# A Minibinder for Thymidylate Kinase, Residue by Residue

The target is thymidylate kinase from a bacterium of the Parcubacteria group.

Target sequence: MNRGLFIVFEGGEGSGKSHHSRVIADRLSAAGHALTHTHEPGGTELGHQIRKIILAESDFLLNPRAELLLFLADRAQHVEQIIVPALAAGQIVICDRFSGSTIAYQIGARRLPDPQMIIKMDTYARGGLTPDLVIYLDIDPKVGLGRKKQGGQELNRLDHESLQFHQRVRESFLKQVDENESWISVSTDGPGDLNSDKILEVINSKLSL

Starting binder sequence: MSELVEKAAETAREFKEAVAANGGKASKEAFELYRKYLRLAREADEQGDDDLFDELLEEYFLFRASEAWDGVKTKDDLV

Modelled complex:
């Protein structure tokens, strides 16, 4: 039995990531594909418990290394419990967020030190599993933030600092697209639902090979 | 937008204002606003809406990336 196809959706603020992944999952299922649609963090019961720990109120700031390791623990359990078995059963797996998010947010935007070690720890967490296709939903942060704030709120100095953070996220994702053949970028700046058709076309191309 | 997301966004704005009023550094007031944000995010997570959680997690990372936290490990490090 051939291994199923592992597809990841990535995207920053306002990109419509979960909408697009849901539409694609529905269309692939309607076409008769066996499919698992999952997400990170929180794709397992352990992952839900990890989310609670990260969000726990306390008199200290959660140490950034501890926080990263908690996200990687979520990934390790999720890969073993959900993703690998579904792939072994020949299913398409669609996963909202994966290692690309760790790189974009922890390394790119937050600039945690020792990025090579972080990449090695991520490789360990995912057990060497890599996506067959990563769909990055690209959006200009100015457009994405506007979609969420609707109502004409003016950008102020606080919004500019938020904009810079999201621009670093975007830059990291675009670098990953540039460096990895399994990644594609799909612009979501424009109107309409043509993005889902473009995404499905790429996925179907991969399935026929 | 859900009521919890709106409250979380307002808390985030209050945090930025408190930091600005404190010379760009976190105060005990800013720390309590961060704790309030965590409480709101946890409440949203308990609703079981993973899209809502993902949205709040984006803002969480913005909180954590703030330079206002330089040198801060606990609230006892704040004035």
């Amino acid at each position: 039995m051939n291994r199923g196809l592992f597809i990841v959706f990535e995207g920053g603020e306002g990109s419509g990531k979960s909408h697009h992944s849901r539409v694609i999952a529905d269309r692939l299922s309607a076409a008769g594909h066996a499919l698992t649609h999952t997400h990170e963090p929180g794709g397992t019961e352990l992952g839900h418990q990890i989310r609670k720990i990260i969000l726990a109120e306390s008199d200290f700031l959660l140490n950034p290394r501890a926080e990263l390791l908690l996200f990687l623990a979520d990934r390790a359990q999720h890969v073993e419990q959900i993703i690998v078995p579904a792939l072994a059963a020949g299913q398409i797996v669609i996963c909202d967020r994966f290692s690309g998010s760790t790189i974009a947010y922890q390394i790119g935007a937050r600039r945690l030190p020792d990025p090579q070690m972080i990449i090695k720890m991520d490789t360990y967490a995912r057990g060497g599993l890599t996506p067959d296709l990563v769909i990055y939903l690209d959006i200009d942060p100015k457009v994405g933030l506007g979609r969420k704030k609707q109502g004409g709120q003016e950008l102020n100095r606080l919004d500019h600092e938020s904009l810079q953070f999201h621009q670093r996220v975007r830059e990291s994702f675009l670098k990953q697209v540039d460096e990895n053949e399994s990644w594609i970028s799909v612009s979501t700046d424009g109107p309409g639902d043509l993005n889902s058709d473009k995404i499905l076309e790429v996925i179907n191309s991969k399935l026929s090979l | 937008m859900s009521e919890l997301v709106e409250k979380a966004a307002e808390t985030a704005r209050e945090f930025k204002e408190a930091v600005a009023a404190n010379g760009g550094k976190a105060s005990k007031e800013a720390f309590e606003l961060y704790r309030k944000y965590l409480r709101l995010a946890r409440e949203a997570d308990e609703q079981g809406d993973d899209d809502l959680f993902d949205e709040l997690l984006e803002e969480y990372f913005l909180f954590r990336a703030s330079e206002a936290w330089d040198g801060v490990k606990t609230k006892d490090d704040l004035v």

The structures described here, and the direction of every change in binding, come from computation and have not been checked by experiment.

## The end of helix 3

Trial 1 makes the edits Leu62Glu + Thr74Ser in the starting design. Together they are predicted to improve binding. Leu62, near the end of the binder's helix 3, packs on the target's Ser162 and Phe165. Glu62 keeps that packing and adds hydrogen bonds to Ser162 and His166, so a polar side chain probably suits this polar edge better. In the loop after the helix, residue 74 packs on the target's Phe60 before and after. The pair was not separated, so neither edit can claim the gain. Both are carried forward into the working design.

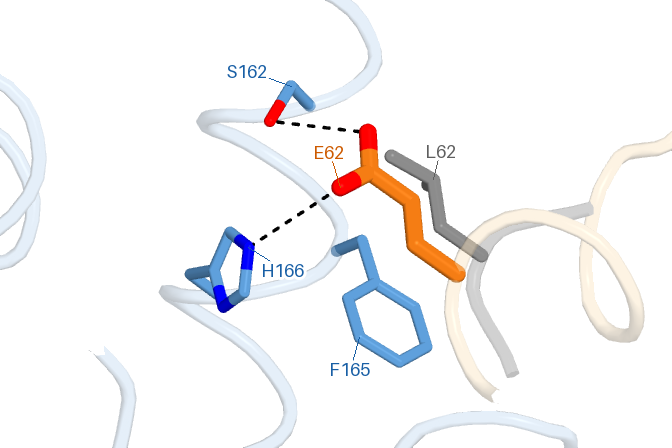
Leu62Glu beside the target's Ser162, Phe165 and His166, with the old side chain in gray, the new one in orange and the target's residues in blue. Here and below, any dashes link polar atoms that lie close in one sampled model; the discussion ignores those that don't recur across predictions.

Trial 2 makes Tyr60Glu + Arg64Leu. The variant is predicted to bind more weakly than the working design, which stays as it was. Tyr60 packs on the target's Ile54, Leu55 and Glu67 and hydrogen-bonds to Glu67, whereas Glu60 merely places a like charge near Glu67. Arg64 forms a salt bridge with the same Glu67 and a hydrogen bond to the backbone of the target's Leu62; Leu64 keeps only light contact. A likely reason is that the target's acidic Glu67 loses its favorable partners.

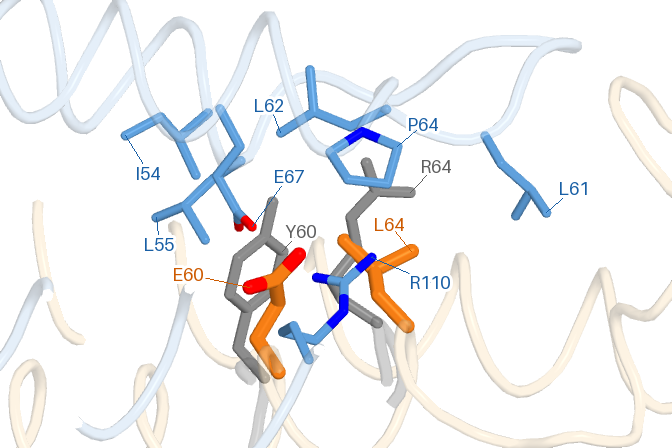
Tyr60Glu and Arg64Leu near the target's Ile54, Leu55, Leu62, Glu67 and Arg110.

Trial 3 tries two acid-for-acid swaps, Asp54Glu + Glu62Asp. They are predicted to impair binding, and neither is kept. Glu54 holds the same salt bridges as Asp54, to the target's Lys17 and Arg97. Asp62 still hydrogen-bonds to Ser162 but loses His166 and the packing on Phe165. The shorter side chain at 62 may simply reach less of the target, though the trial does not isolate it.

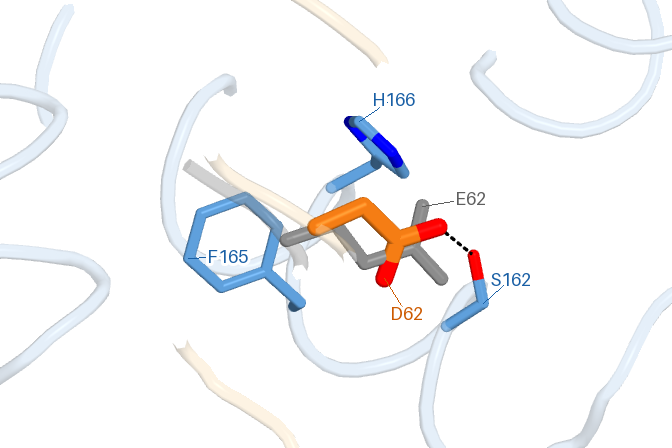
Glu62Asp beside the target's Ser162, Phe165 and His166.

## Helix 3 against His39 and Arg97

Trial 4 combines Asp50Tyr + Tyr60Phe + Glu62Asn. Binding is predicted to weaken, and the working design is unchanged. Asp50, at the start of helix 3, hydrogen-bonds to the target's His39 and forms a salt bridge with Arg51. Tyr50 still packs on His39 and gains a hydrogen bond to the backbone of the target's Glu40, but the salt bridge is gone. Phe60 loses the hydrogen bond to Glu67, and Asn62 loses the one to His166. The common thread may be lost polar and charged pairing.

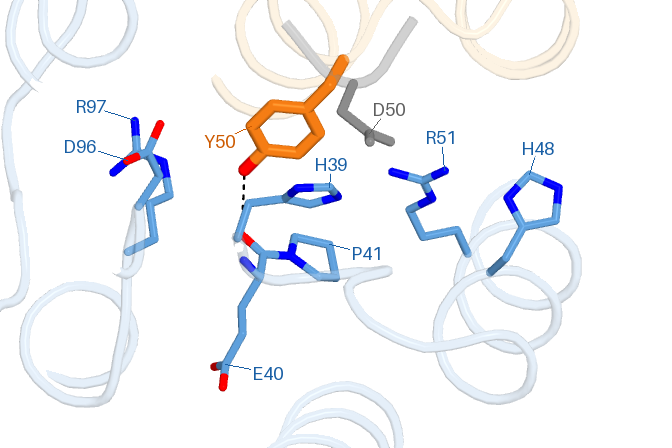
Asp50Tyr near the target's His39, Glu40 and Arg51.

Trial 5 brings in Arg39Met + Asp54Gln + Ser74Glu. The predicted loss of binding is large, and all three edits are dropped. On helix 2, Arg39 packs on the target's Glu57 and forms a salt bridge with it; Met39 only grazes it. Gln54 hydrogen-bonds to Lys17, Arg97 and the backbone of Glu40, but as a neutral residue it cannot form the salt bridges Asp54 made. Glu74 still packs on Phe60. Losing charge pairs at two positions at once is a plausible cause.

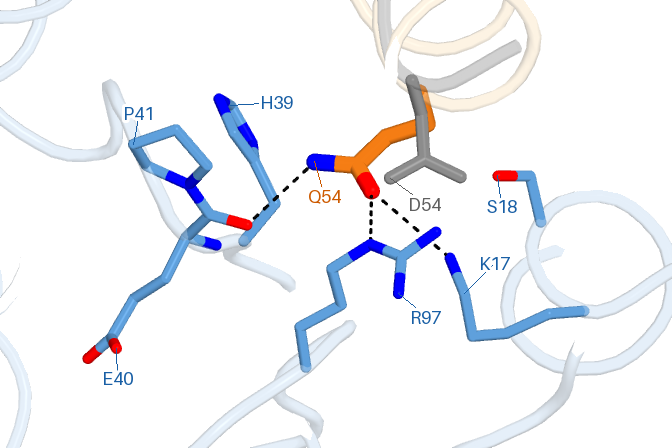
Asp54Gln among the target's Lys17, Glu40 and Arg97.

## Helix 2 against Leu55 and Glu57

Trial 6 tests Leu38Phe + Lys75Gln. The variant is predicted to bind much more weakly, so the working design stands. The direct contacts hardly show why: Phe38 packs on the target's Leu55 just as Leu38 does, and Gln75 keeps the backbone-to-backbone hydrogen bond with Asp59. The binder's Arg42 and Tyr60, however, both lose their packing on Leu55. The larger phenylalanine may crowd its neighbors, but that would be only a partial explanation for so large a drop.

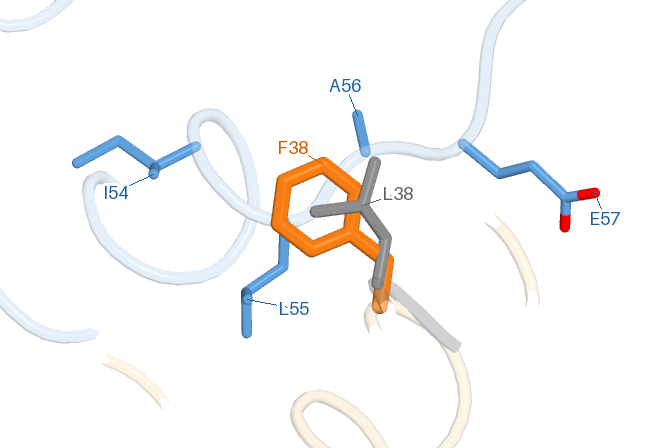
Leu38Phe against the target's Leu55 and its neighbors Ile54, Ala56 and Glu57.

Trial 7 joins Phe31Tyr + Arg35Lys + Arg42Glu. It is predicted to impair binding, and nothing is carried forward. Tyr31 gains a hydrogen bond to the backbone of the target's Phe60. Arg35, which forms salt bridges with Glu57 and Asp59, becomes a lysine with no lasting contact. Arg42 packs on Leu55 and pairs with Glu57; Glu42 just brushes Leu55. Putting an acid near the acidic Glu57 is probably unfavorable, though the three effects cannot be separated.

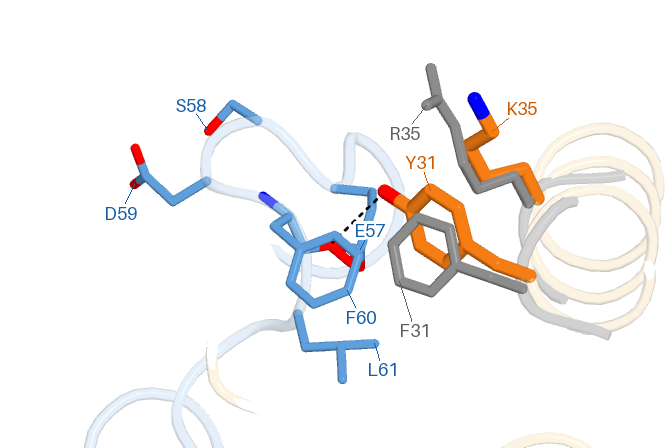
Phe31Tyr and Arg35Lys near the target's Glu57, Asp59, Phe60 and Leu61.

Trial 8 makes Arg39Leu + Phe53Tyr + Ser66Lys. Here the predicted binding falls far below that of the working design, which is retained. Two edits add contacts: Tyr53 keeps the packing on Arg51 and Leu55 and hydrogen-bonds to Arg51, while Lys66 forms a salt bridge with the target's Glu161, where Ser66 had no steady partner. Leu39 still packs on Glu57 but, being uncharged, cannot keep Arg39's salt bridge. That loss may outweigh the additions.

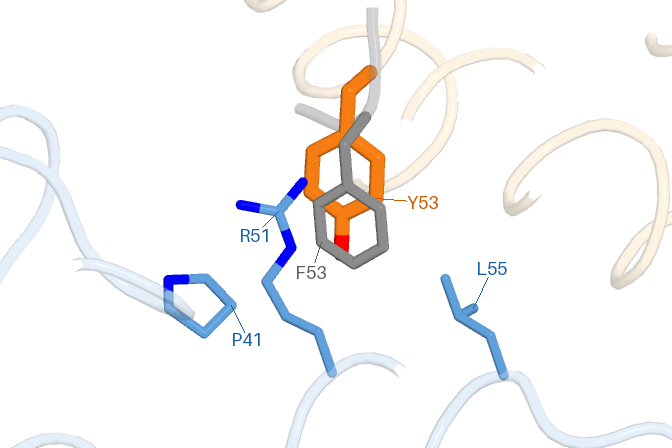
Phe53Tyr against the target's Pro41, Arg51 and Leu55.

## Both helices, from Lys52 to Arg168

Trial 9 combines Arg42Tyr + Glu59Arg + Ala65Glu. The result is predicted to bind more weakly, and the working design does not change. Tyr42 moves to the target's Lys52, giving up Leu55 and Glu57. Glu59 forms a salt bridge with Lys148, while Arg59 has no steady contact, perhaps because the two positive charges repel. Glu65 keeps Ala65's packing on Arg110 and Phe165 and adds salt bridges with Arg110 and Arg168. Those new pairs do not rescue the combination.

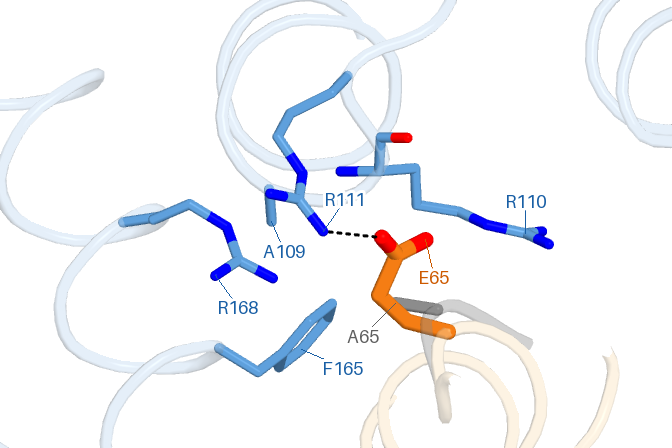
Ala65Glu among the target's Arg110, Phe165 and Arg168.

Trial 10 exchanges one basic residue for another three times: Arg42Lys + Arg64Lys + Lys73Arg. Binding is predicted to suffer, and the arginines at 42 and 64 stay. Lys42 loses the salt bridge with Glu57 and barely reaches Leu55. Lys64 keeps its salt bridge with Glu67 and its hydrogen bond to the backbone of Leu62, but not the packing on Leu62 and Arg110. Arg73 preserves the backbone-to-backbone bond with Leu61. Positive charge alone may not be enough, since lysine has a smaller charged group than arginine.

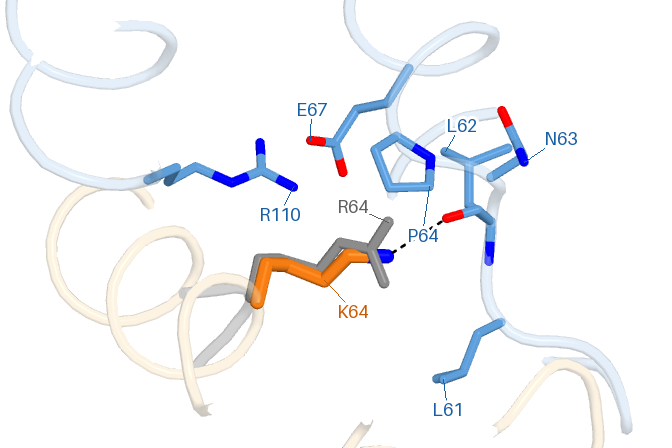
Arg64Lys near the target's Leu62, Glu67 and Arg110.

Trial 11 makes Phe53Val + Glu59Asp + Glu67Met. Predicted binding is about the same, so the working design is left alone. Val53 still packs on the target's Arg51 but loses Leu55, as might be expected of a smaller side chain. Asp59 keeps the salt bridge with Lys148, though it now lies close to the like-charged Glu13. The binder's own residue 67, in the loop after helix 3, has no steady contact in either form.

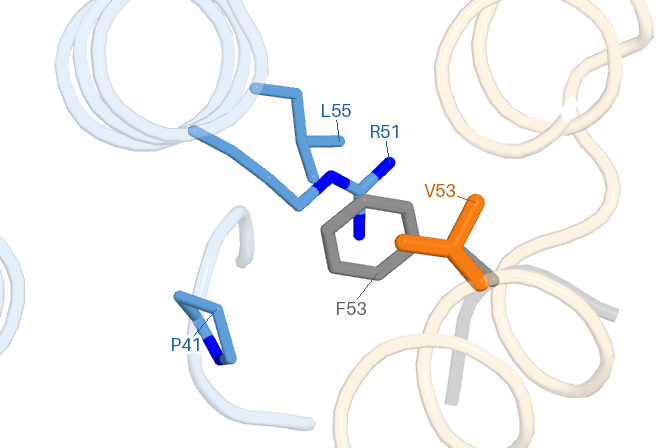
Phe53Val against the target's Pro41, Arg51 and Leu55.

## The middle and end of helix 3

Trial 12 pairs Leu57Glu + Arg64Met. It is predicted to impair binding, and both edits are set aside. Leu57 packs on the target's Pro41; Glu57 instead forms a salt bridge with Arg97. Met64 retains only a backbone hydrogen bond to Arg110, losing the side-chain bond to the backbone of Leu62 and the salt bridge with Glu67. Nearby, Asp50 also loses its salt bridge with Arg51. An uncharged methionine cannot balance Glu67, which may account for part of the loss.

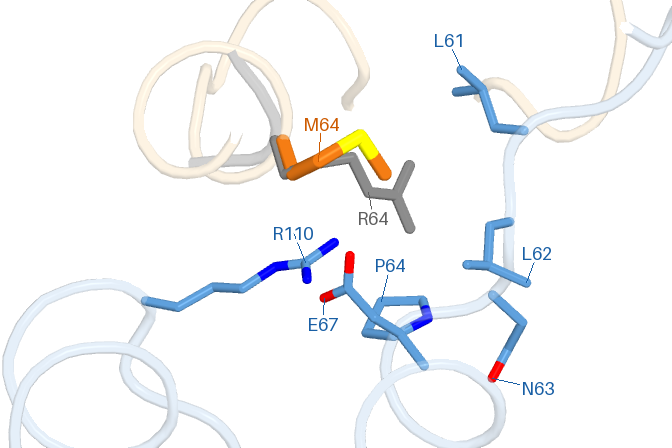
Arg64Met near the target's Leu62, Glu67 and Arg110.

Trial 13 introduces Ala41Asp + Glu55Asp + Ala65Lys. Binding is predicted to be far weaker, and the working design remains. The model does not settle on a reliable placement for this variant, so its new contacts cannot be read. Beforehand, Ala41 packs on the target's Leu55, Glu55 lightly touches Glu13, and Ala65 packs on Arg110 and Phe165. Lys65 would bring a positive charge toward Arg110, one possible source of trouble among three edits.

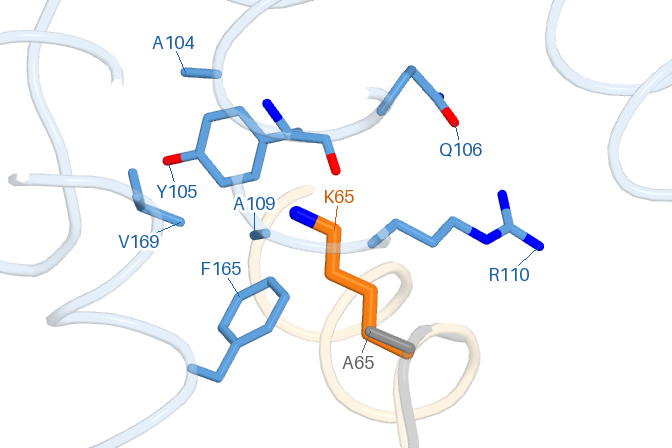
Ala65Lys, laid onto the earlier design's pose, near the target's Arg110 and Phe165.

## Helix 3 and the loop after it

Trial 14 makes Asp50Glu + Glu59Ile + Glu67Pro. The combination is predicted to bind more tightly, and all three edits join the working design. Glu50 keeps everything Asp50 had: the hydrogen bond to His39, the packing there and the salt bridge with Arg51. Ile59 gives up the salt bridge with Lys148, and Pro67 touches the target no more than Glu67 did. The contacts therefore do not explain the gain; they suggest only that the pairing with Lys148 is dispensable in this setting.

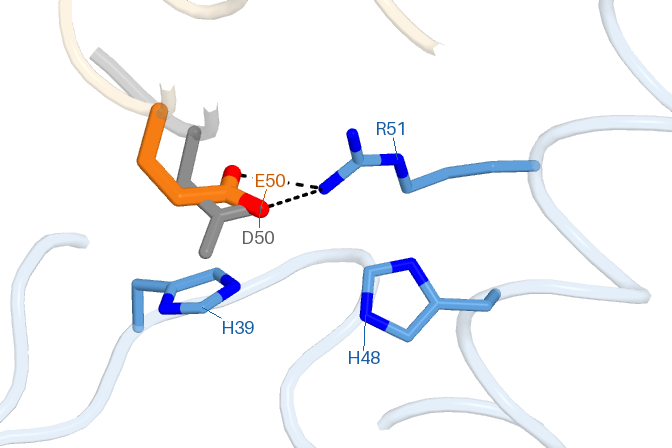
Asp50Glu near the target's His39, His48 and Arg51.

Trial 15 makes Glu62Leu + Arg64Gln + Ser74Asn. This variant is predicted to bind more weakly, and the working design is kept. Leu62, the starting residue, still packs on Ser162 and Phe165 but loses the hydrogen bond to Ser162. Gln64 hydrogen-bonds to the target's Glu67, yet a neutral side chain cannot replace Arg64's salt bridge, a likely part of the loss. Asn74 packs on Phe60 as Ser74 does.

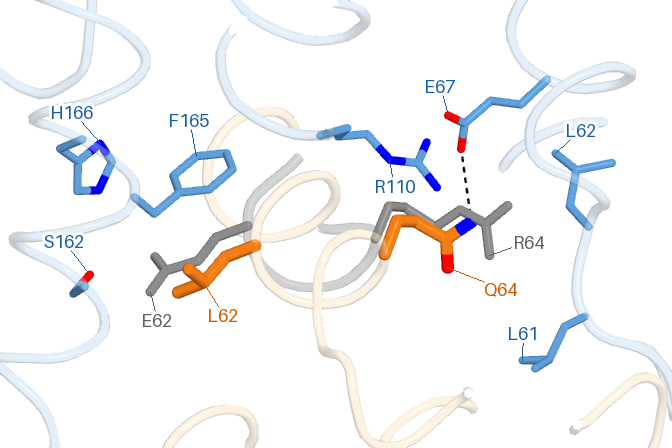
Glu62Leu and Arg64Gln near the target's Glu67, Arg110, Ser162 and Phe165.

## The best design

The best design overall is the one reached in trial 14, with Asp50Glu, Glu59Ile, Leu62Glu, Glu67Pro and Thr74Ser. It is predicted to bind more tightly than the starting design.

Final binder sequence: MSELVEKAAETAREFKEAVAANGGKASKEAFELYRKYLRLAREADEQGDEDLFDELLEIYFEFRASPAWDGVKSKDDLV

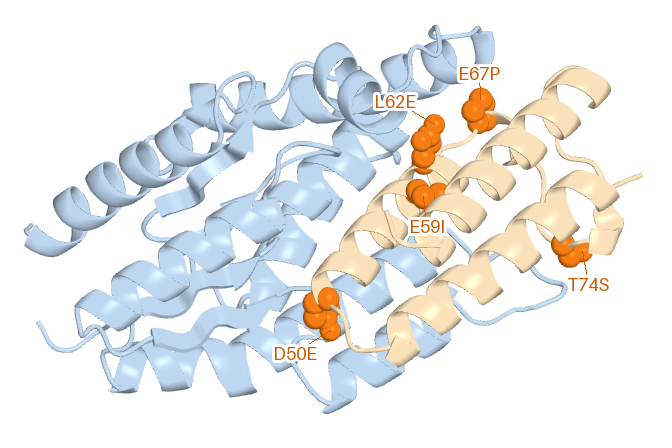
The whole final complex, with the target in pale blue, the binder in pale orange and the side chains that differ from the start as orange spheres.

## What this target wants from a binder

The predictions favor matching charge to charge. On helix 2, arginines at 35, 39 and 42 face the target's acidic Glu57 and Asp59, and every replacement tried there belongs to a losing combination, including lysine at 35 and 42. Arg64 on helix 3 does the same for the target's Glu67: leucine, lysine, methionine and glutamine all appear in weaker variants.

The start of helix 3 calls for acids. Glutamate at 50 serves His39 and Arg51, while aspartate at 54 pairs with Lys17 and Arg97. At 62, glutamate is favored over leucine, aspartate and asparagine beside Ser162 and Phe165.

Between these charges, the predictions favor keeping Leu38 on Leu55, Leu57 on Pro41, and Tyr60, which combines packing with a hydrogen bond to Glu67. Small alanines at 41 and 65 also look safest. Position 53 seems more tolerant, since valine there came with no predicted change, and position 59 does not appear to need its acid.

What to avoid is an acid facing Glu57 or Glu67, or a neutral residue where a salt bridge stood. An added contact is no guarantee either, as several losing variants gained one. Because the edits were always made in groups, these are leanings for each position, not proofs.